# Minibinder variants against a Bacteroidaceae DUF3347 domain-containing protein

Target sequence: MKKFGLTLVAALAFSASVLANGVNDSTTVAKWDGSINKAKLSKYLKLTVTQKEEVADICDYFQEQMKTANRSTKNADQKVRNAVYGNLKLMKETLDEKQYAKYVRLMALTLNNKGINVEK

Starting binder sequence: SALIKAFEQFFVAYTQLGSEEELNKWEEKKLKELLKNGMSEKNIQKAIRFSKYIRENDGEYSEEYLKELEEQ

Backbone model:
Amino acid sequence: MKKFGLTLVAALAFSASVLANGVNDSTTVAKWDGSINKAKLSKYLKLTVTQKEEVADICDYFQEQMKTANRSTKNADQKVRNAVYGNLKLMKETLDEKQYAKYVRLMALTLNNKGINVEK
Amino acid sequence: SALIKAFEQFFVAYTQLGSEEELNKWEEKKLKELLKNGMSEKNIQKAIRFSKYIRENDGEYSEEYLKELEEQ
């Protein structure tokens, strides 16, 4: 049942995400700017003092990448995919195995909640 | 299921909203939406119980807990 798949567990998490809001609302819905609550993430993952600083930098970089993707008129989907997979790679280098598994699941659920599909 | 989906939305909101007041406001709005969309009061109570549980456990929950709560 727990398939934190090698590909972000995206297949299970994304099937319902396309119905985030009505069509008219989707044309005006603000895109996720990649903001992450660092204090909540630190508490949830039980980050060490050293990890807190590294994770904060990773989150800031991710937010910059997502804002750039949101301003793009073409290749926006690819930029979002690059931002998400790059973020997971950096987190894997910083987090231990247990922390990383929790983070991957949280990211997958957050993307699903925001209607973002990164599998293409 | 719709209830499992709601649990996941509560979890995500918990991880993103910084204050208890912001979270309470979001949860009140979400619960009203769920009722309007036809979720039973029994299942609304399960969503409330789930929210309290994750707040008390720093966001931690198991898939076994979700299944047990859904079945009750």

All structures and binding effects described here were computed, not measured.

## The binder's loops

The first candidate, G59Y/Y61R, changed a glycine that grazed target Y44 and a tyrosine that hydrogen-bonded to target R105. It greatly underperformed the starting binder in silico, so that binder remained the working design. No reliable placement on the target emerged. Arginine may have been repelled by R105, or the loop may have needed glycine's flexibility.

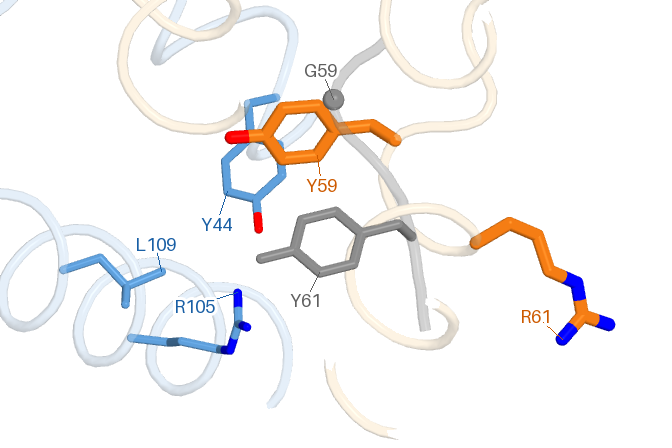
G59Y/Y61R overlaid on the earlier pose near target Y44, R105 and L109, with old side chains in gray, new ones in orange and target residues in blue. In every panel, a dashed line is a polar contact in that particular model; the description keeps to bonds found in a majority of the models.

G18L/G59S replaced two loop glycines that lightly touched target N37 and Y44, respectively. The pair was predicted to impair binding severely, and the binding mode was uncertain. Glycine permits backbone angles that other residues resist, so either substitution could have strained its loop.

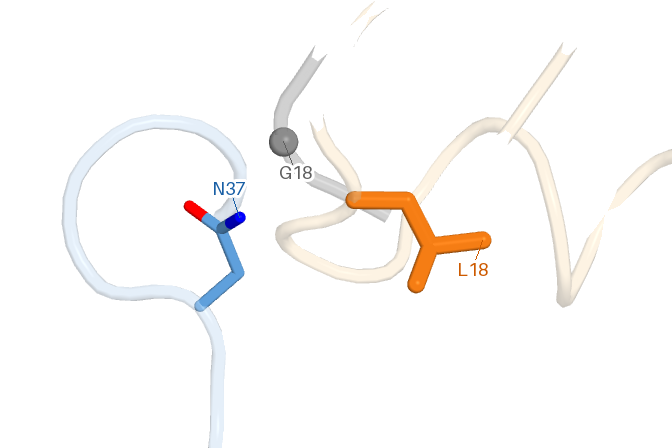
G18L overlaid on the earlier pose beside target N37.

## Helix 1 of the binder

Binder Q16 hydrogen-bonded to target K114 and, through its backbone, to target N37. Q16T was expected to hurt considerably. Threonine only brushed target N37 and T110, and the salt bridge from binder D58 to target K43 also disappeared. The shorter, branched side chain probably lacked the reach to keep glutamine's polar contacts.

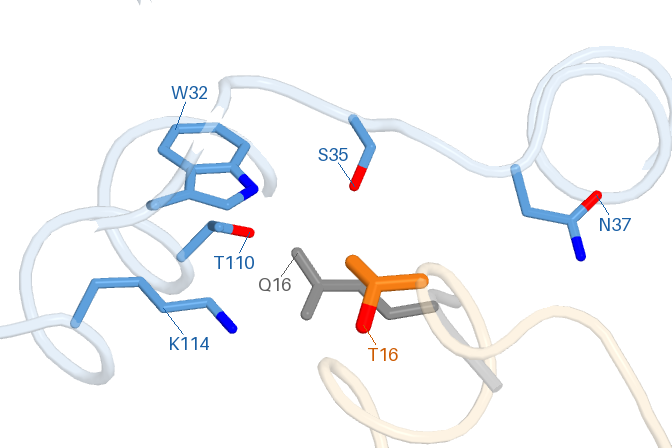
Q16T among target W32, S35, N37, T110 and K114.

Q9F/F11L altered a glutamine that skimmed target N113 and a phenylalanine seated against target Y44, L106 and L109. In silico, this candidate underperformed by a wide margin and could not be placed with confidence. Leucine may have filled the hydrophobic patch less fully than the ring did, although F9 could also have contributed.

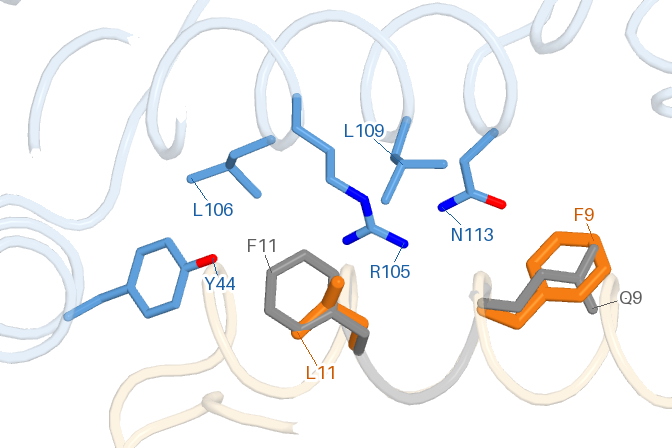
Q9F/F11L overlaid on the earlier pose near target Y44, R105, L106, L109 and N113.

E8K reversed the charge of a binder side chain lying against target L109. The prediction was a large impairment of binding. Lysine still lay against L109, so the contacts did not explain the result. One possibility is that an acidic residue better suited a target surface rich in lysine and arginine.

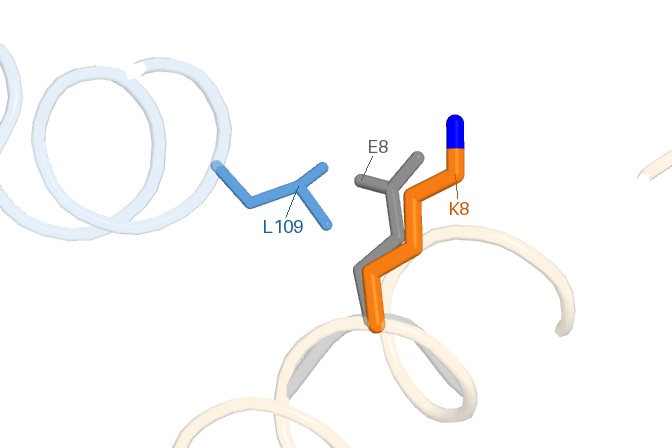
E8K beside target L109, with the old binder overlaid on the new pose.

Binder Y14 rested against target K40 and hydrogen-bonded to it through the backbone. Removing the side chain with Y14G was expected to hurt badly. No dependable pose remained. Glycine offers no ring to support lysine's hydrocarbon stem and tends to destabilize helices, and both effects plausibly mattered.

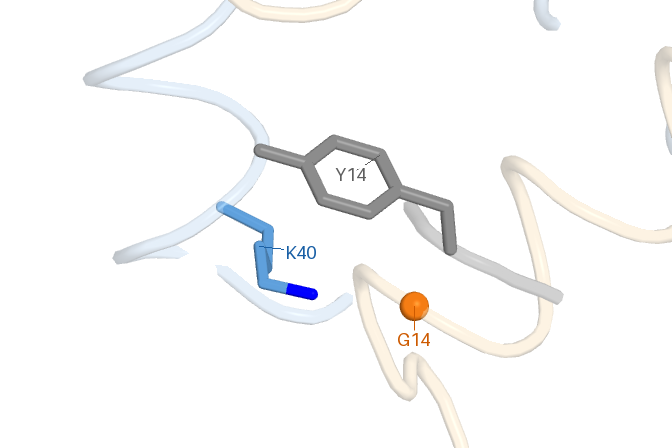
Y14G overlaid on the earlier pose next to target K40.

## Target K43 and the hydrophobic patch

D58Y replaced a loop aspartate that leaned on target K43 and formed a salt bridge with it. The candidate markedly underperformed the working design in silico. Tyrosine stayed in contact with K43 but could not pair with its charge. That loss may have been only part of the cause, since a bulky ring could also have disturbed the loop.

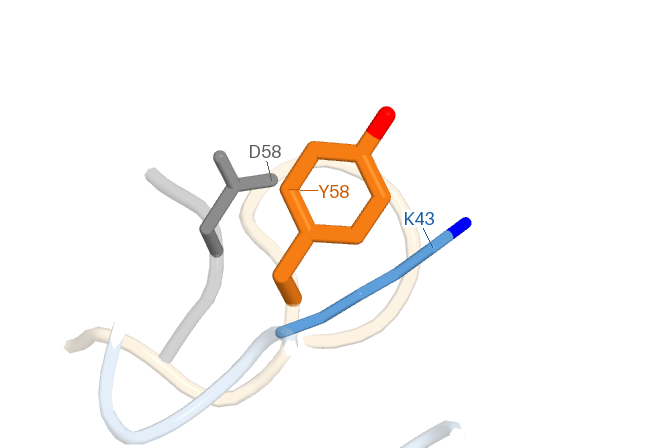
D58Y next to target K43.

F11W enlarged the binder ring that covered target Y44, L106 and L109. Binding was predicted to be strongly impaired. Tryptophan reached the same residues, but the binder shifted on the target. This suggested that the site suited phenylalanine's size and could accept a larger ring only by displacing the helix.

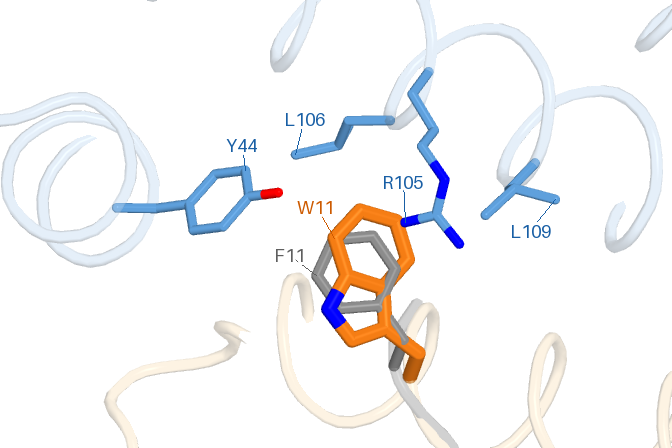
F11W against target Y44, R105, L106 and L109.

The neighboring binder residue, V12, nestled among target L109, T110 and N113. V12N was expected to hurt a great deal, and the modelled complex was unreliable. A polar amide was probably a poor replacement for compact, nonpolar valine, because burying it costs hydrogen bonds to water.

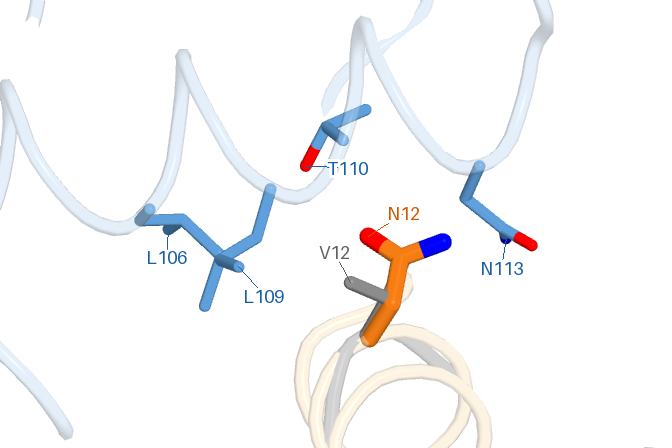
V12N overlaid on the earlier pose near target L106, L109, T110 and N113.

F11L/E64Y removed the ring that met target Y44, L106 and L109, along with a helix 4 glutamate that had no lasting target contact. It underperformed heavily in silico, leaving the starting binder as the working design. Its position on the target was unresolved. F11L was the likelier cause, being common to two poor candidates, but it was never tested alone.

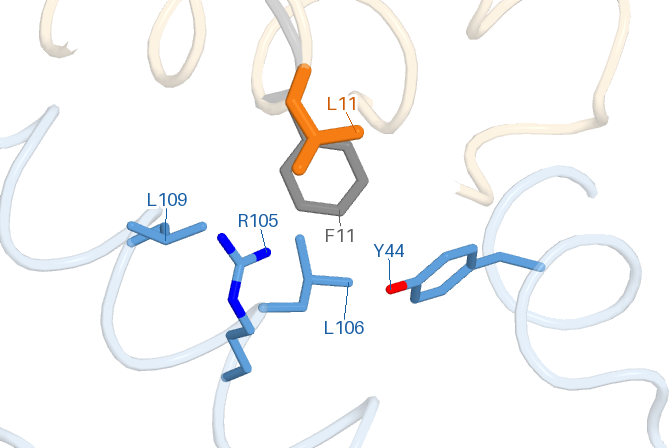
F11L overlaid on the earlier pose against target Y44, R105, L106 and L109.

## Around target K40 and R105

In L17N/E63D, the original leucine hydrogen-bonded through its backbone to target K40, and the glutamate formed a salt bridge with target R105. This candidate outperformed the starting binder in silico and became the working design. Both interactions persisted, while binder D58 lost its salt bridge to target K43. The contacts did not account for the gain, and neither substitution could be credited separately.

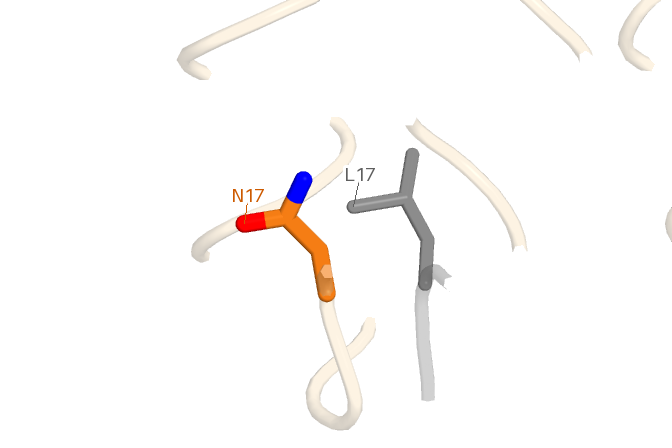
L17N, with no target residue near enough to be drawn.

Binder T15 touched target L106 and shared a backbone-to-backbone hydrogen bond with target N37. T15F was predicted to improve binding and was carried forward with L17N/E63D. Phenylalanine kept the hydrogen bond and spread across target K40, L41, Y44 and L106. The ring probably filled nonpolar space that threonine had left open, outweighing the loss of the salt bridge between binder D63 and target R105.

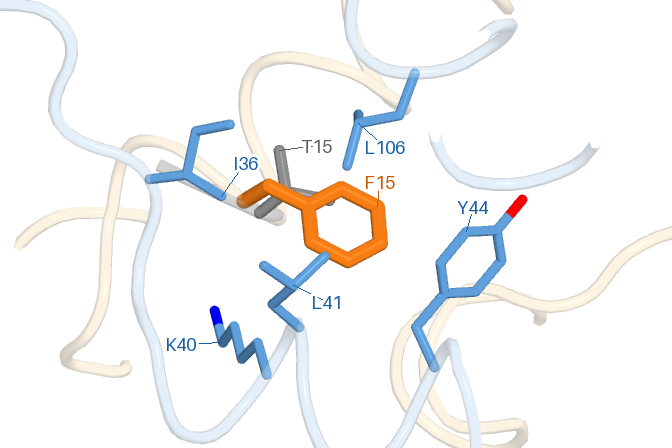
T15F among target I36, K40, L41, Y44 and L106.

Y14F/D63L removed the hydroxyl from the ring lying on target K40 and replaced an aspartate that no longer had a steady partner. Predicted binding was essentially unchanged, and the pair was not adopted. F14 preserved both the packing and the backbone hydrogen bond with K40, while L63 made no persistent contact. Together with Y14G, this suggested that the ring mattered more than its hydroxyl.

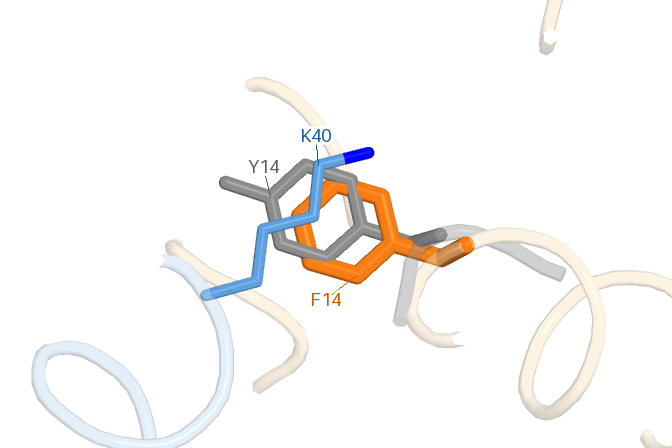
Y14F beside target K40.

## The loop before helix 4 and the face of helix 1

G59W put the largest side chain in place of the loop glycine that grazed target Y44. It was expected to hurt substantially. Tryptophan found no stable partner, binder D58 left target K43, and binder E60 lost its salt bridge to target K102. Binder Q16 gained packing against target K114 and binder D63 paired again with target R105, but these apparently could not offset a distorted loop.

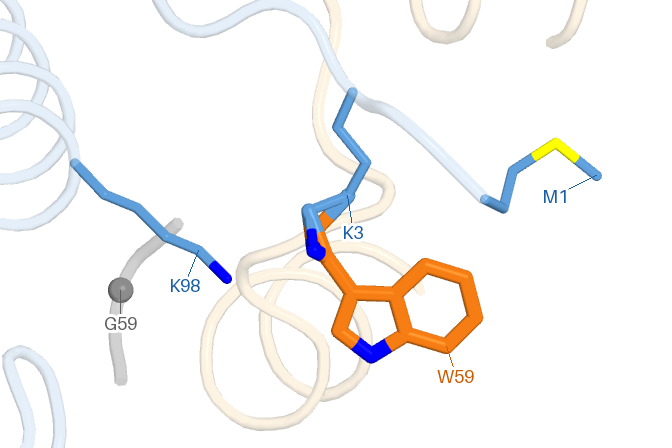
G59W with target M1, K3 and K98, the old binder overlaid on the new pose.

V12E/Y61Q changed the valine set against target L109, T110 and N113 and the tyrosine bonded to target R105. A severe impairment of binding was predicted. E12 touched T110, hydrogen-bonded to N113 and formed a salt bridge with target K114, but it left L109, and Q61 held no steady contact. The binder shifted, its D58 moving from target K43 to K102 as its E60 lost that partner. The new polar links seemingly did not repay what the two substitutions gave up.

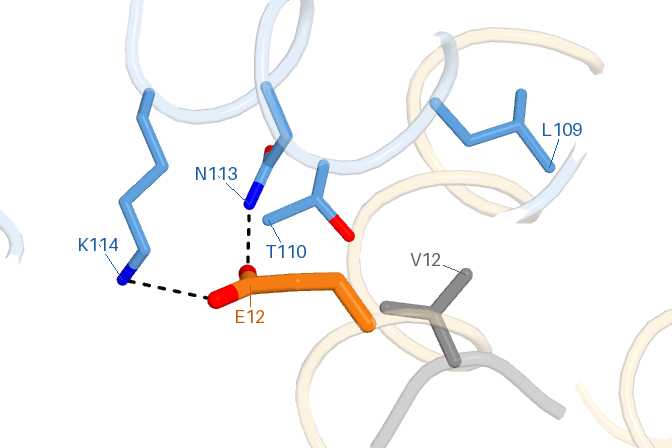
V12E among target L109, T110, N113 and K114.

Binder D63 had no consistent target contact in the working design. D63Y performed about equally in silico and was not kept. Tyrosine likewise found no lasting partner, which suggested that this helix 4 position tolerated quite different side chains.

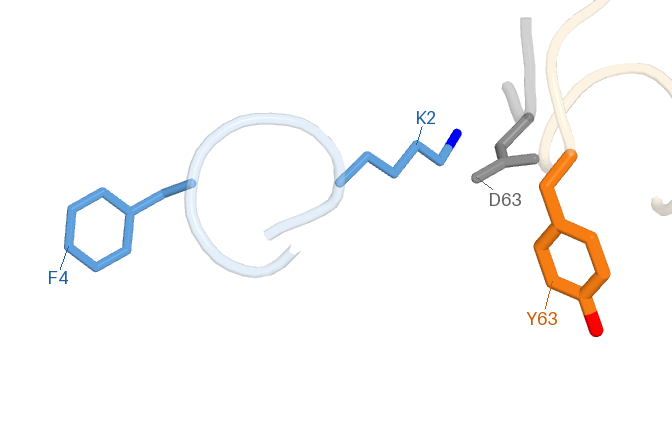
D63Y with target K2 and F4.

V12H introduced an imidazole ring where valine met target L109, T110 and N113. The candidate underperformed the working design in silico. Histidine contacted target T110, N113 and K114 and hydrogen-bonded to N113, but it gave up L109, while binder F15 lost touch with target L41. As with the other polar replacements here, the likely problem was the loss of valine's snug nonpolar fit.

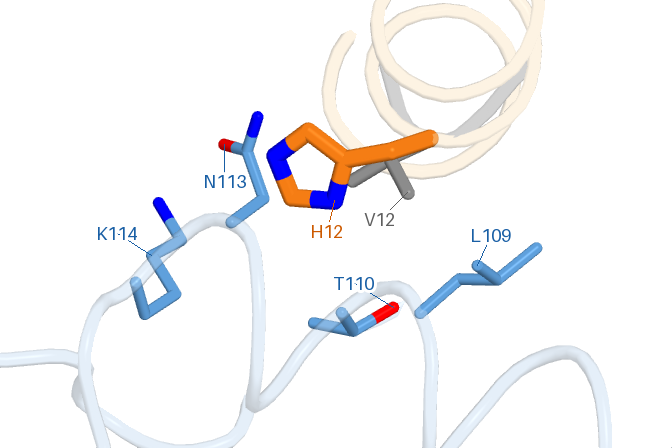
V12H among target L109, T110, N113 and K114.

E8M/G18Q replaced the glutamate against target L109 and a glycine in glancing contact with target N37 and K40. Together they were expected to hurt greatly. M8 stayed on L109, and the backbones of binder N17 and Q18 bonded to N37, but the pose moved. Binder D58 traded target K43 for K46 and K98, and binder E60 lost its salt bridge to target K102. Losing either the negative charge or the flexible glycine could have been responsible.

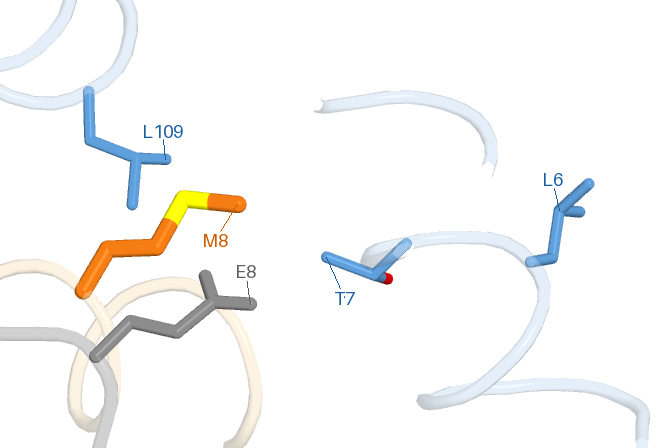
E8M with target L6, T7 and L109.

E60D shortened a loop glutamate that lay against target Y44 and formed a salt bridge with target K102. It was predicted to leave binding about the same, so the working design stood. Aspartate maintained both interactions, and binder D63 regained its salt bridge to target R105. The acidic group appeared to matter more than the length of the side chain.

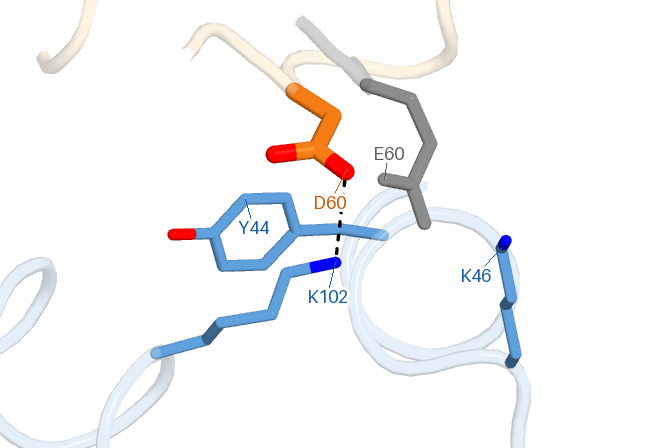
E60D near target Y44, K46 and K102.

## The interface as a whole

The best design carried T15F/L17N/E63D. It far outperformed the starting binder in silico, and its interface was predicted with confidence.

Final binder sequence: SALIKAFEQFFVAYFQNGSEEELNKWEEKKLKELLKNGMSEKNIQKAIRFSKYIRENDGEYSDEYLKELEEQ

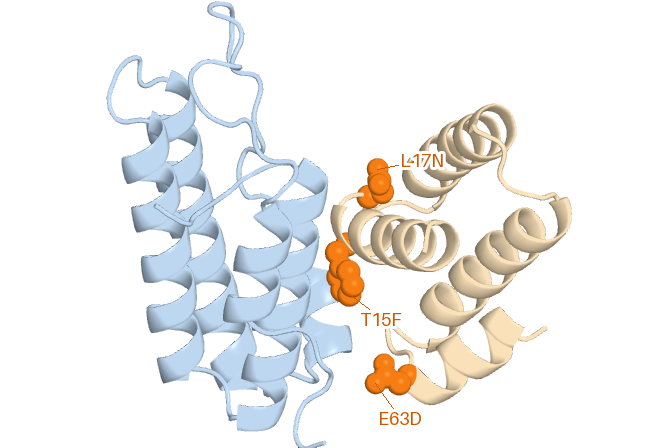
The whole final complex, with the target in pale blue, the binder in pale orange and the T15F/L17N/E63D side chains as orange spheres.

The predictions favored a closely fitted nonpolar face on binder helix 1: phenylalanine at position 11 against target Y44, L106 and L109, compact valine at 12 against target L109, T110 and N113, and phenylalanine at 15 across target K40, L41, Y44 and L106. An aromatic ring at 14, either tyrosine or phenylalanine, suited target K40.

Around that core, they favored polar and acidic partners for a basic surface. Binder Q16 hydrogen-bonded to target W32, K114 and the S35 backbone, while the backbones of binder residues 14, 15 and 17 engaged target N37 or K40. In the loop before helix 4, D58 met target K43, either acid at 60 paired with target K102, and Y61 bonded to target R105. Position 63 was permissive.

The predictions disfavored resizing the ring at 11, polar residues at 12, glycine at 14, threonine at 16, a positive charge at 8 and a bulky ring at 58. Every candidate that replaced binder G18, G59 or Y61 also fared poorly, although only G59 was changed on its own. Added hydrogen bonds or salt bridges were not expected to help when they came with poorer nonpolar packing or a displaced binder.